# Side-chain replacements in a minibinder for FabZ

The target is FabZ from Bacteroidales, the 3-hydroxyacyl-ACP dehydratase of bacterial fatty acid synthesis. Its site combines a strand, helical segments and loops rich in aromatic side chains.

Target sequence: MEDVEIKSLNYNQILEYQADRYPYLFFDRIDEVIPGQRCKGYKNLTHNEWFFPIHFPGDPCMPGFLQAEALTQVCALCILTLEGNKGKQVLLLSCDKLRLFQKVRPGDKMVLDTELLSYRHGIAKGKGRAMVDGKLVCSCEMTFTLSESEERKALTPKK

Starting binder, 70 residues: SEEERREAKKALRLFLGYEDPEDEDAEINISDEEVEFAARFARWMYERNGGKFSWWKKVVDEAAEILLNN

Predicted starting complex, target first:
Amino acid sequence: MEDVEIKSLNYNQILEYQADRYPYLFFDRIDEVIPGQRCKGYKNLTHNEWFFPIHFPGDPCMPGFLQAEALTQVCALCILTLEGNKGKQVLLLSCDKLRLFQKVRPGDKMVLDTELLSYRHGIAKGKGRAMVDGKLVCSCEMTFTLSESEERKALTPKK
Amino acid sequence: SEEERREAKKALRLFLGYEDPEDEDAEINISDEEVEFAARFARWMYERNGGKFSWWKKVVDEAAEILLNN
């Protein structure tokens, strides 16, 4: 409690921790991460997102599973910032209690507010809420794990 | 069963990004075209992302099987 570290991460700093890349990386910045506890960031939704033209023409909206994935990826920073975890792959094991309250569209800034509930035996459980303009748009609970990305690329995770 | 079909429809609607109905008793609808799109979309994502997408692929495939085979 006394040694709480709060960090913001710009996009390039995120890439040091998060192994996911375009087109499967769904947040742009981290405003606050407290390792082992919580992480808050956001994604700007632009008309250039690859999924809007196909989902759906004339009525673009962000697929619900991608909102849940964004929350998972942000929540994973709660454990990616722990010693020894930098750069590991995030693997979603399940998503529960997924609720959608309004559509997310081009022009929205989706704030991703996540909390780590437990991390035991390599399994993390978390919860997340996505907000647009102060209104809840998505909530879920997720179960995920970390794995080494590749043995050849899995140099010593630290120096 | 009717419960399985209802849960399958809910799962695919959430996958596609449709908001939950305000009334829990409301009829949940999804067209055959939307079901087929979700299945194709999940397959496309799985081919590109592999194991990272396995859970969503399973969710969509199970729901689509229930809805398209009945």

The binder's first helix and following loop meet target Gly64, Phe65 and Leu98 through Lys103. Its second helix covers target Tyr24, Trp50, His55 and Phe56, and its third lies against Leu92 through Cys95. All structures and binding effects here are model predictions, not experimental findings.

## Asp20→Gln + Met45→Thr + Phe53→Tyr

Binder Asp20 forms a salt bridge with target Arg99, while Met45 and Phe53 both touch target Tyr24 and Phe65. Would replacing all three mature affinity?

No, predicted affinity erodes, and no reliable pose emerges. Lost charge pairing or hydrophobic contact may contribute, but the effects cannot be separated.

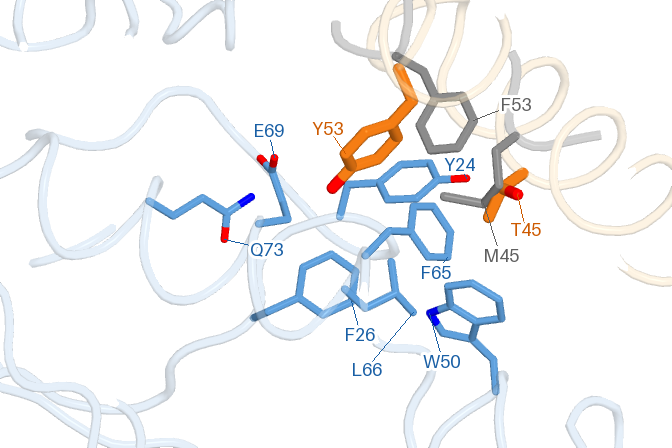
Met45→Thr + Phe53→Tyr near target Tyr24, Trp50 and Phe65, with old side chains gray, new ones orange and target residues blue. The close-ups each come from a single predicted structure, whose polar contacts are dashed; some don't hold up in repeat predictions, and the text doesn't count them.

## Phe53→Tyr

Does the binder hold more tightly if Phe53, against target Tyr24 and Phe65, simply gains a hydroxyl?

No, predicted binding is weaker, and the pose is uncertain. The longer side chain may not fit here.

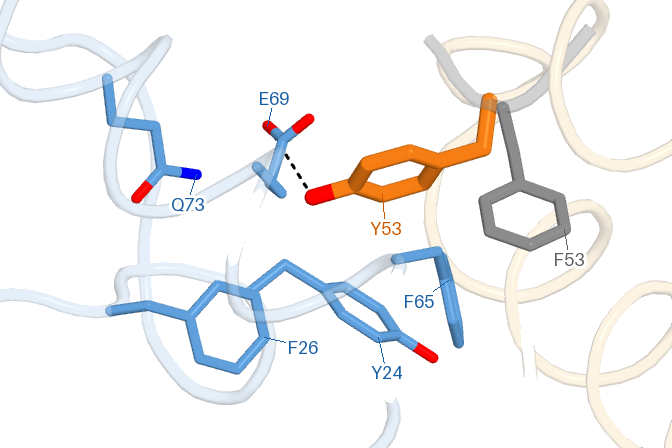
Phe53→Tyr near target Tyr24, Phe65 and Glu69.

## Leu14→His

Binder Leu14 touches target Leu98 and Leu100, and its backbone hydrogen-bonds to Gly64. Does histidine make a stronger binder, a weaker one, or no change?

A stronger binder is predicted, and it becomes the baseline, the design that later candidates build on. Histidine keeps the same contacts, so they do not explain the gain.

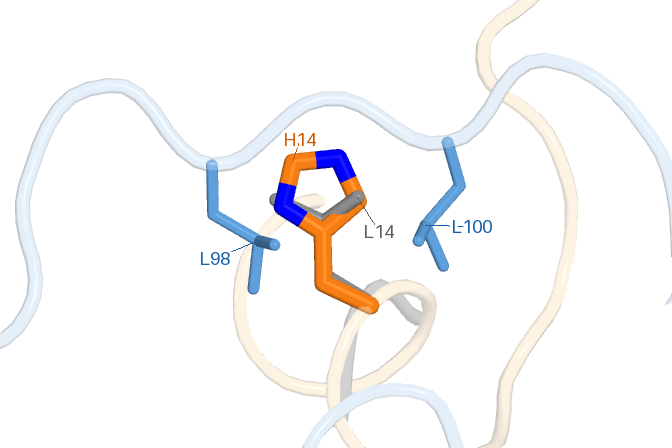
Leu14→His beside target Leu98 and Leu100.

## Phe37→Lys

Binder Phe37 rests against target His55 and Phe56. Is the lysine version a better binder?

No, it is predicted to be poorer. Lysine keeps only the Phe56 contact, suggesting that a flexible, charged chain covers these rings less well.

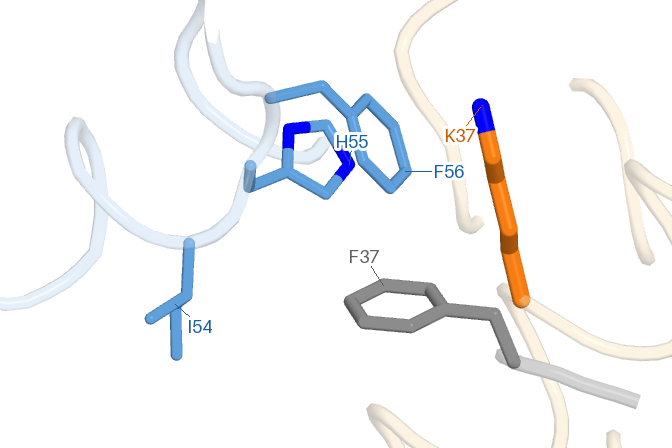
Phe37→Lys beside target Ile54, His55 and Phe56.

## Gly17→Trp + Glu19→Ile + Arg48→Trp

Binder Gly17 grazes the target around Pro63, Glu19 touches target Phe101, and Arg48 brushes target Pro23. Is this an affinity-maturing combination?

No, computed affinity falls, with no dependable pose. Tryptophan may overcrowd the glycine's space, although any of the three could be responsible.

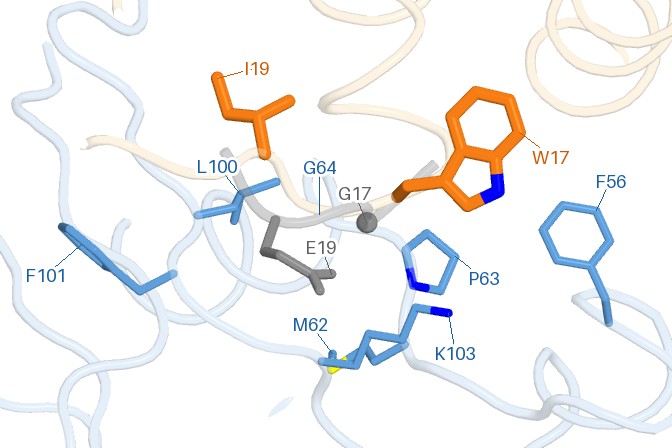
Gly17→Trp + Glu19→Ile near target Pro63, Phe101 and Lys103.

## Leu16→Met + Gly17→Val + Lys52→Leu

Binder Leu16, next to Gly17, contacts target His55, while Lys52 pairs with target Asp20. Does this candidate bind more tightly?

No, predicted binding is far weaker, and the binder cannot be placed reliably. Crowding at position 17 and the removed charge are both plausible causes.

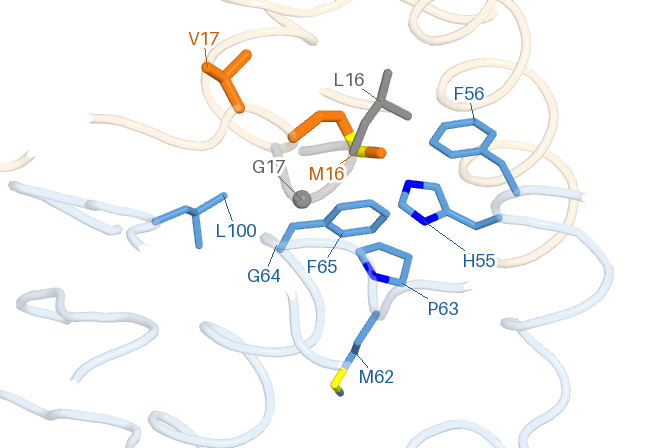
Leu16→Met + Gly17→Val near target His55, Pro63 and Gly64.

## His14→Met + Gly17→Trp + Trp55→His

Binder His14 touches target Leu98 and Leu100, Gly17 skims target Gly64, and Trp55 lies along the target strand. Stronger, weaker, or unchanged?

Weaker, by prediction. Met14 retains only target Leu98, Trp17 grazes target His55, and binder His55 covers less strand. Binder positions 14 and 15 lose their backbone bonds to target Gly64, perhaps because added bulk displaces the helix.

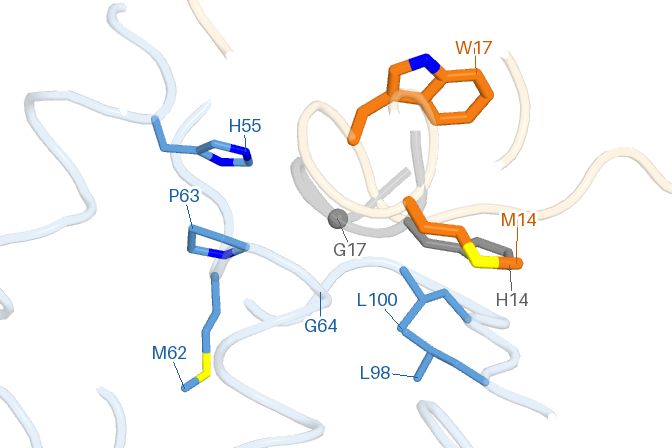
His14→Met + Gly17→Trp near target Gly64, Leu98 and Leu100.

## Phe41→Leu + Asn49→Gln

Binder Phe41 contacts target Trp50, His55, Pro63 and Phe65, and Asn49 meets target Tyr24. Does this pair make a better binder?

Yes, it is the better predicted binder, and both replacements are kept. Leu41 touches only target Phe65, Gln49 stays on Tyr24, and binder Phe15 gains a backbone hydrogen bond to target Phe65. The smaller leucine may let the binder settle, but neither replacement is tested alone.

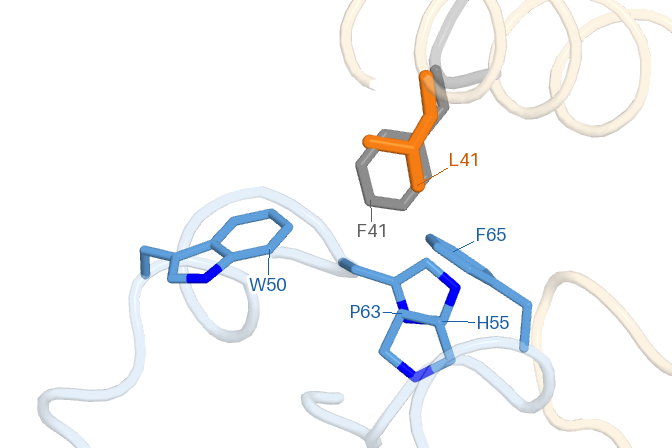
Phe41→Leu among target Trp50, His55, Pro63 and Phe65.

## Tyr18→Leu

Binder Tyr18 lies against target Lys103. Would leucine mature affinity?

No, it erodes modelled affinity. Leucine only brushes target Leu100 and Lys103, although binder Glu19 now reaches that lysine. A broad ring probably supports the lysine's long chain better.

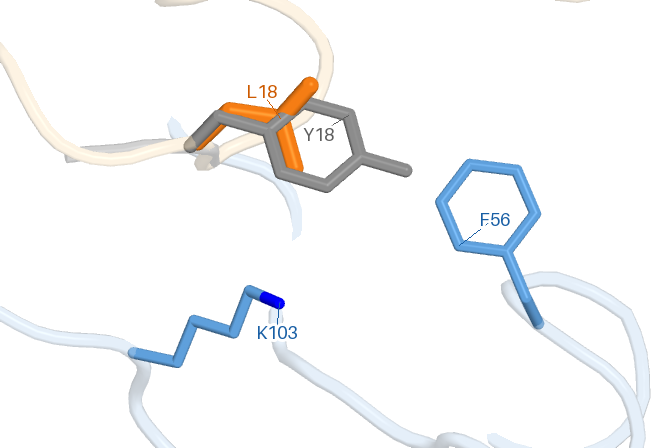
Tyr18→Leu near target Phe56 and Lys103.

## Tyr18→Leu + Phe37→Lys + Trp55→Tyr

These binder rings cover, respectively, target Lys103, Ile54 through Phe56, and the strand. Does replacing them tighten binding?

No, predicted binding is far weaker. Tyr55 adds a hydrogen bond to the target Cys95 backbone, but Leu18 and Lys37 both give up contacts. Each has already hurt alone, so their costs likely accumulate.

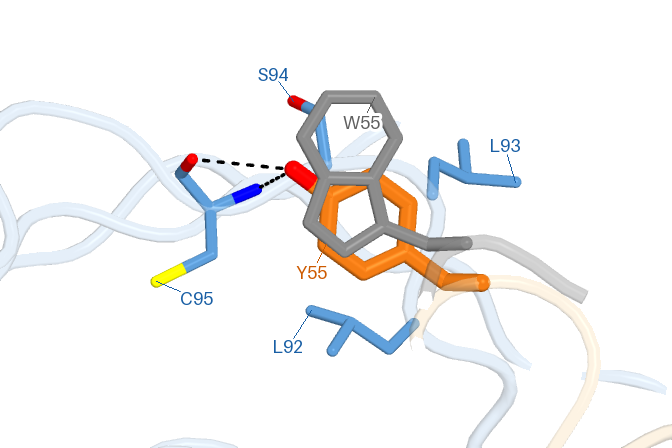
Trp55→Tyr along target Leu92 through Cys95.

## Phe37→Pro

Binder Phe37 reaches target Ile54, His55 and Phe56 from the second helix. Where does proline belong: stronger, weaker, or no change?

Much weaker in the prediction, with no trustworthy pose. Proline removes the ring and lacks the amide hydrogen a helix uses, so packing and fold may both suffer.

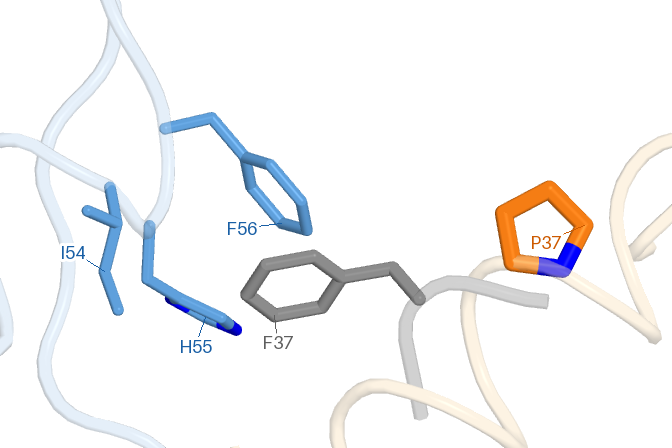
Phe37→Pro laid onto the baseline's pose, beside target Ile54, His55 and Phe56.

## Phe15→Tyr + Leu16→Phe

Binder Phe15 nestles against target Phe65 and bonds to the backbone there, while Leu16 contacts target His55. Do larger side chains make a better binder?

No, a far poorer one is predicted, its placement unresolved. This close backbone approach may leave little spare room.

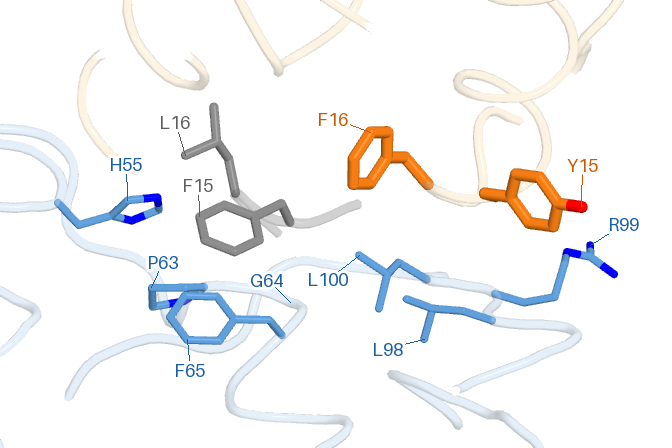
Phe15→Tyr + Leu16→Phe laid onto the baseline's pose, near target His55, Gly64 and Phe65.

## His14→Leu + Trp44→Phe + Trp55→Tyr

Binder His14 touches target Leu98 and Leu100, Trp44 meets target Trp50, and Trp55 covers the strand. Would this set mature affinity?

No, predicted affinity stays about flat, and the baseline stands. Leu14 keeps its position's contacts, Phe44 loses target Trp50, and Tyr55 bonds to target Cys95. Effects may offset, though the contacts cannot settle that.

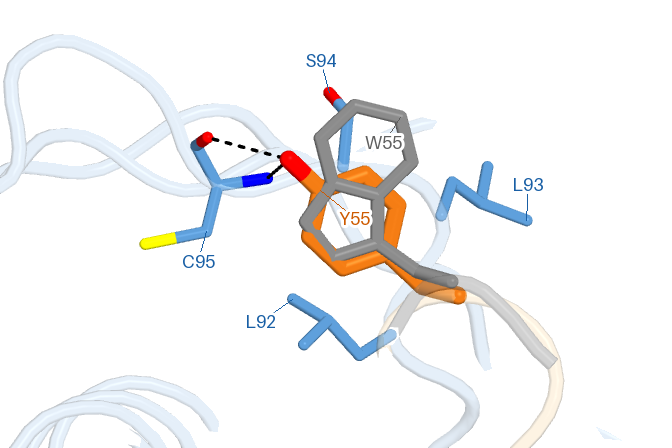
Trp55→Tyr beside target Leu92 through Cys95.

## Trp55→Tyr

Binder Trp55 spans target Leu92 through Cys95. Does tyrosine alone bind more tightly?

No, computed binding is essentially unchanged, so tryptophan stays. Tyrosine touches the same residues and hydrogen-bonds to the Cys95 backbone, which may just compensate for its smaller ring.

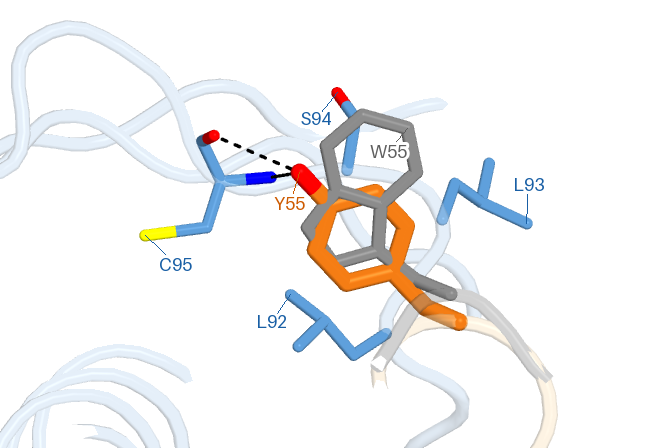
Trp55→Tyr against target Leu92 through Cys95.

## Glu36→Leu + Ala39→Lys + Trp55→Tyr

Binder Glu36 and Ala39 have no lasting target contact, unlike Trp55 on the strand. Is this combination stronger, weaker, or no different?

Stronger, by prediction, and all three carry forward. Tyr55 again bonds to target Cys95, while binder Phe15 loses its backbone bond to target Phe65. Since tyrosine alone is neutral, Leu36 or Lys39 probably contributes, perhaps through the binder's own helix, as neither engages the target.

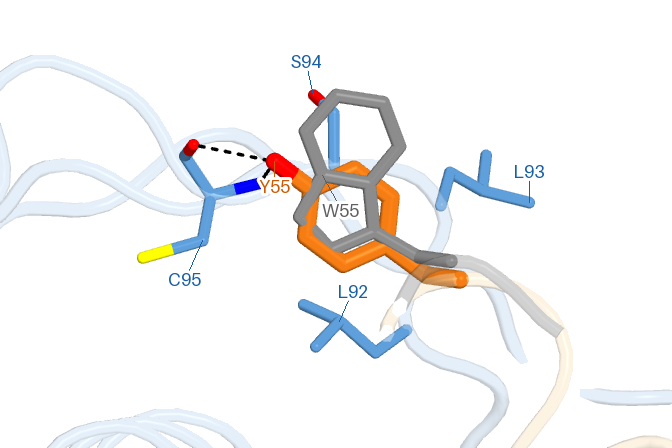
Trp55→Tyr next to target Leu92 through Cys95.

## Phe15→Asp

Binder Phe15 still presses against target Phe65 and bonds to the Gly64 backbone. Is the aspartate version better?

No, it is predicted to be far poorer, with no credible pose. Burying a charge in place of a hydrophobic ring is likely costly.

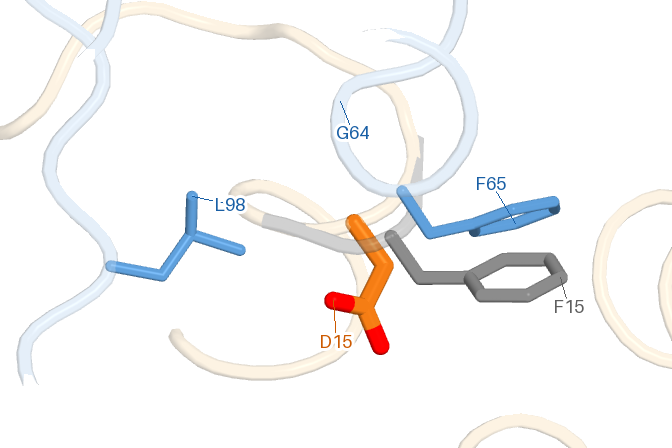
Phe15→Asp near target Gly64, Phe65 and Leu98.

## Phe53→His

Binder Phe53 sits against target Tyr24 and Phe65. Would histidine mature affinity?

Yes, predicted affinity matures, and His53 joins the baseline. It keeps target Tyr24, leaves Phe65, and hydrogen-bonds to target Asp20 and Gln89. Binder Lys52 loses its salt bridge, while Phe15 regains its backbone bond to target Phe65. A compact polar ring seems to suit this spot better than the longer tyrosine.

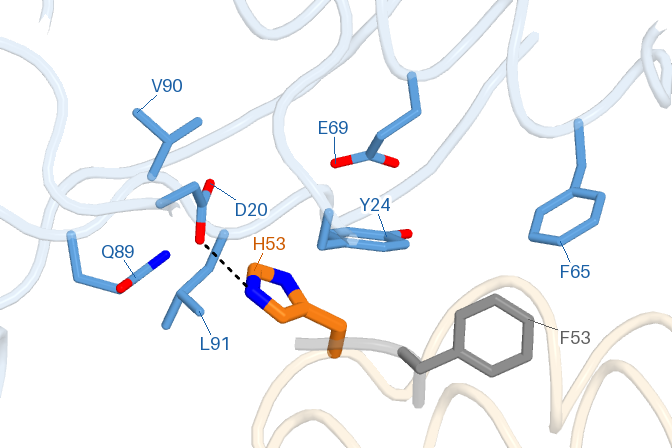
Phe53→His among target Asp20, Tyr24, Phe65 and Gln89.

## Gly51→Arg + His53→Phe

Binder Gly51 has no stable target partner, while His53 bonds to target Asp20 and Gln89. Does this candidate bind more tightly?

No, modelled binding is essentially unchanged, and the baseline stays. Arg51 touches target Leu91, Phe53 returns to target Phe65, and binder Lys52 recovers its salt bridge. Together these may balance the lost histidine bonds.

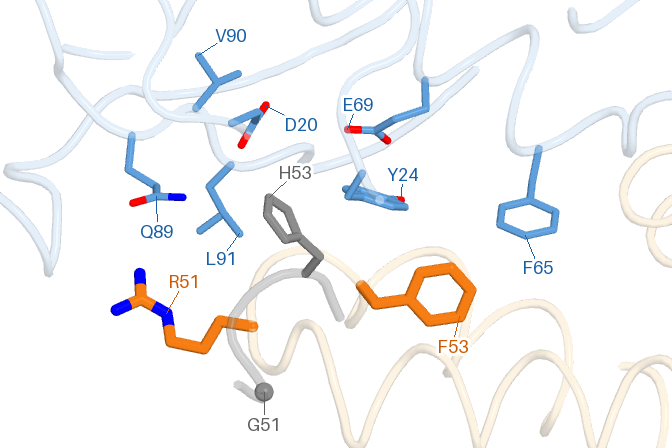
Gly51→Arg + His53→Phe near target Asp20, Tyr24, Gln89 and Leu91.

## Tyr18→Leu

Binder Tyr18 still rests on target Lys103, which now also pairs with binder Glu19. In this setting, is leucine stronger, weaker, or neutral?

Weaker again, by prediction. Leucine hardly reaches Lys103 and the salt bridge disappears, suggesting that tyrosine helps position the lysine.

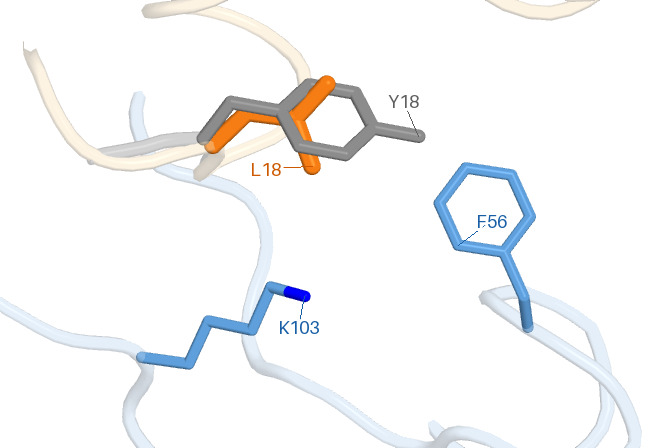
Tyr18→Leu beside target Phe56 and Lys103.

## What this target wants

The best design carries Leu14→His + Glu36→Leu + Ala39→Lys + Phe41→Leu + Asn49→Gln + Phe53→His + Trp55→Tyr. Its modelled interface is confident, and it is predicted to bind far better than the start.

Final sequence: SEEERREAKKALRHFLGYEDPEDEDAEINISDEEVLFAKRLARWMYERQGGKHSYWKKVVDEAAEILLNN

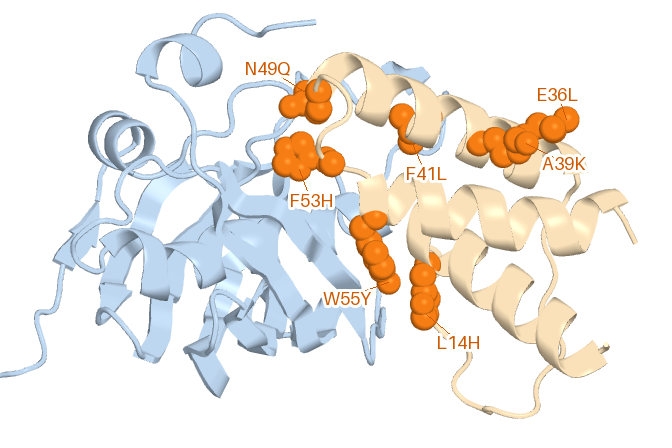
The final complex, with the target pale blue, the binder pale orange and side chains differing from the start as orange spheres.

The predictions favor a close backbone fit of binder His14 and Phe15 against target Gly64 and Phe65, with glycine kept at 17. They favor rings at binder 15, 18 and 37, facing target Phe65, Lys103 and the His55–Phe56 pair, and a small polar ring at 53 for target Asp20 and Gln89. Tyrosine or tryptophan at binder 55 covers the strand alongside Trp56. Leu41 with Gln49, and Leu36 with Lys39 and Tyr55, are supported only as groups.

They disfavor aspartate at binder 15, leucine at 18, lysine or proline at 37, and tyrosine at 53. Extra bulk at 15 through 17 also looks unfavorable, though that evidence comes only from combined replacements.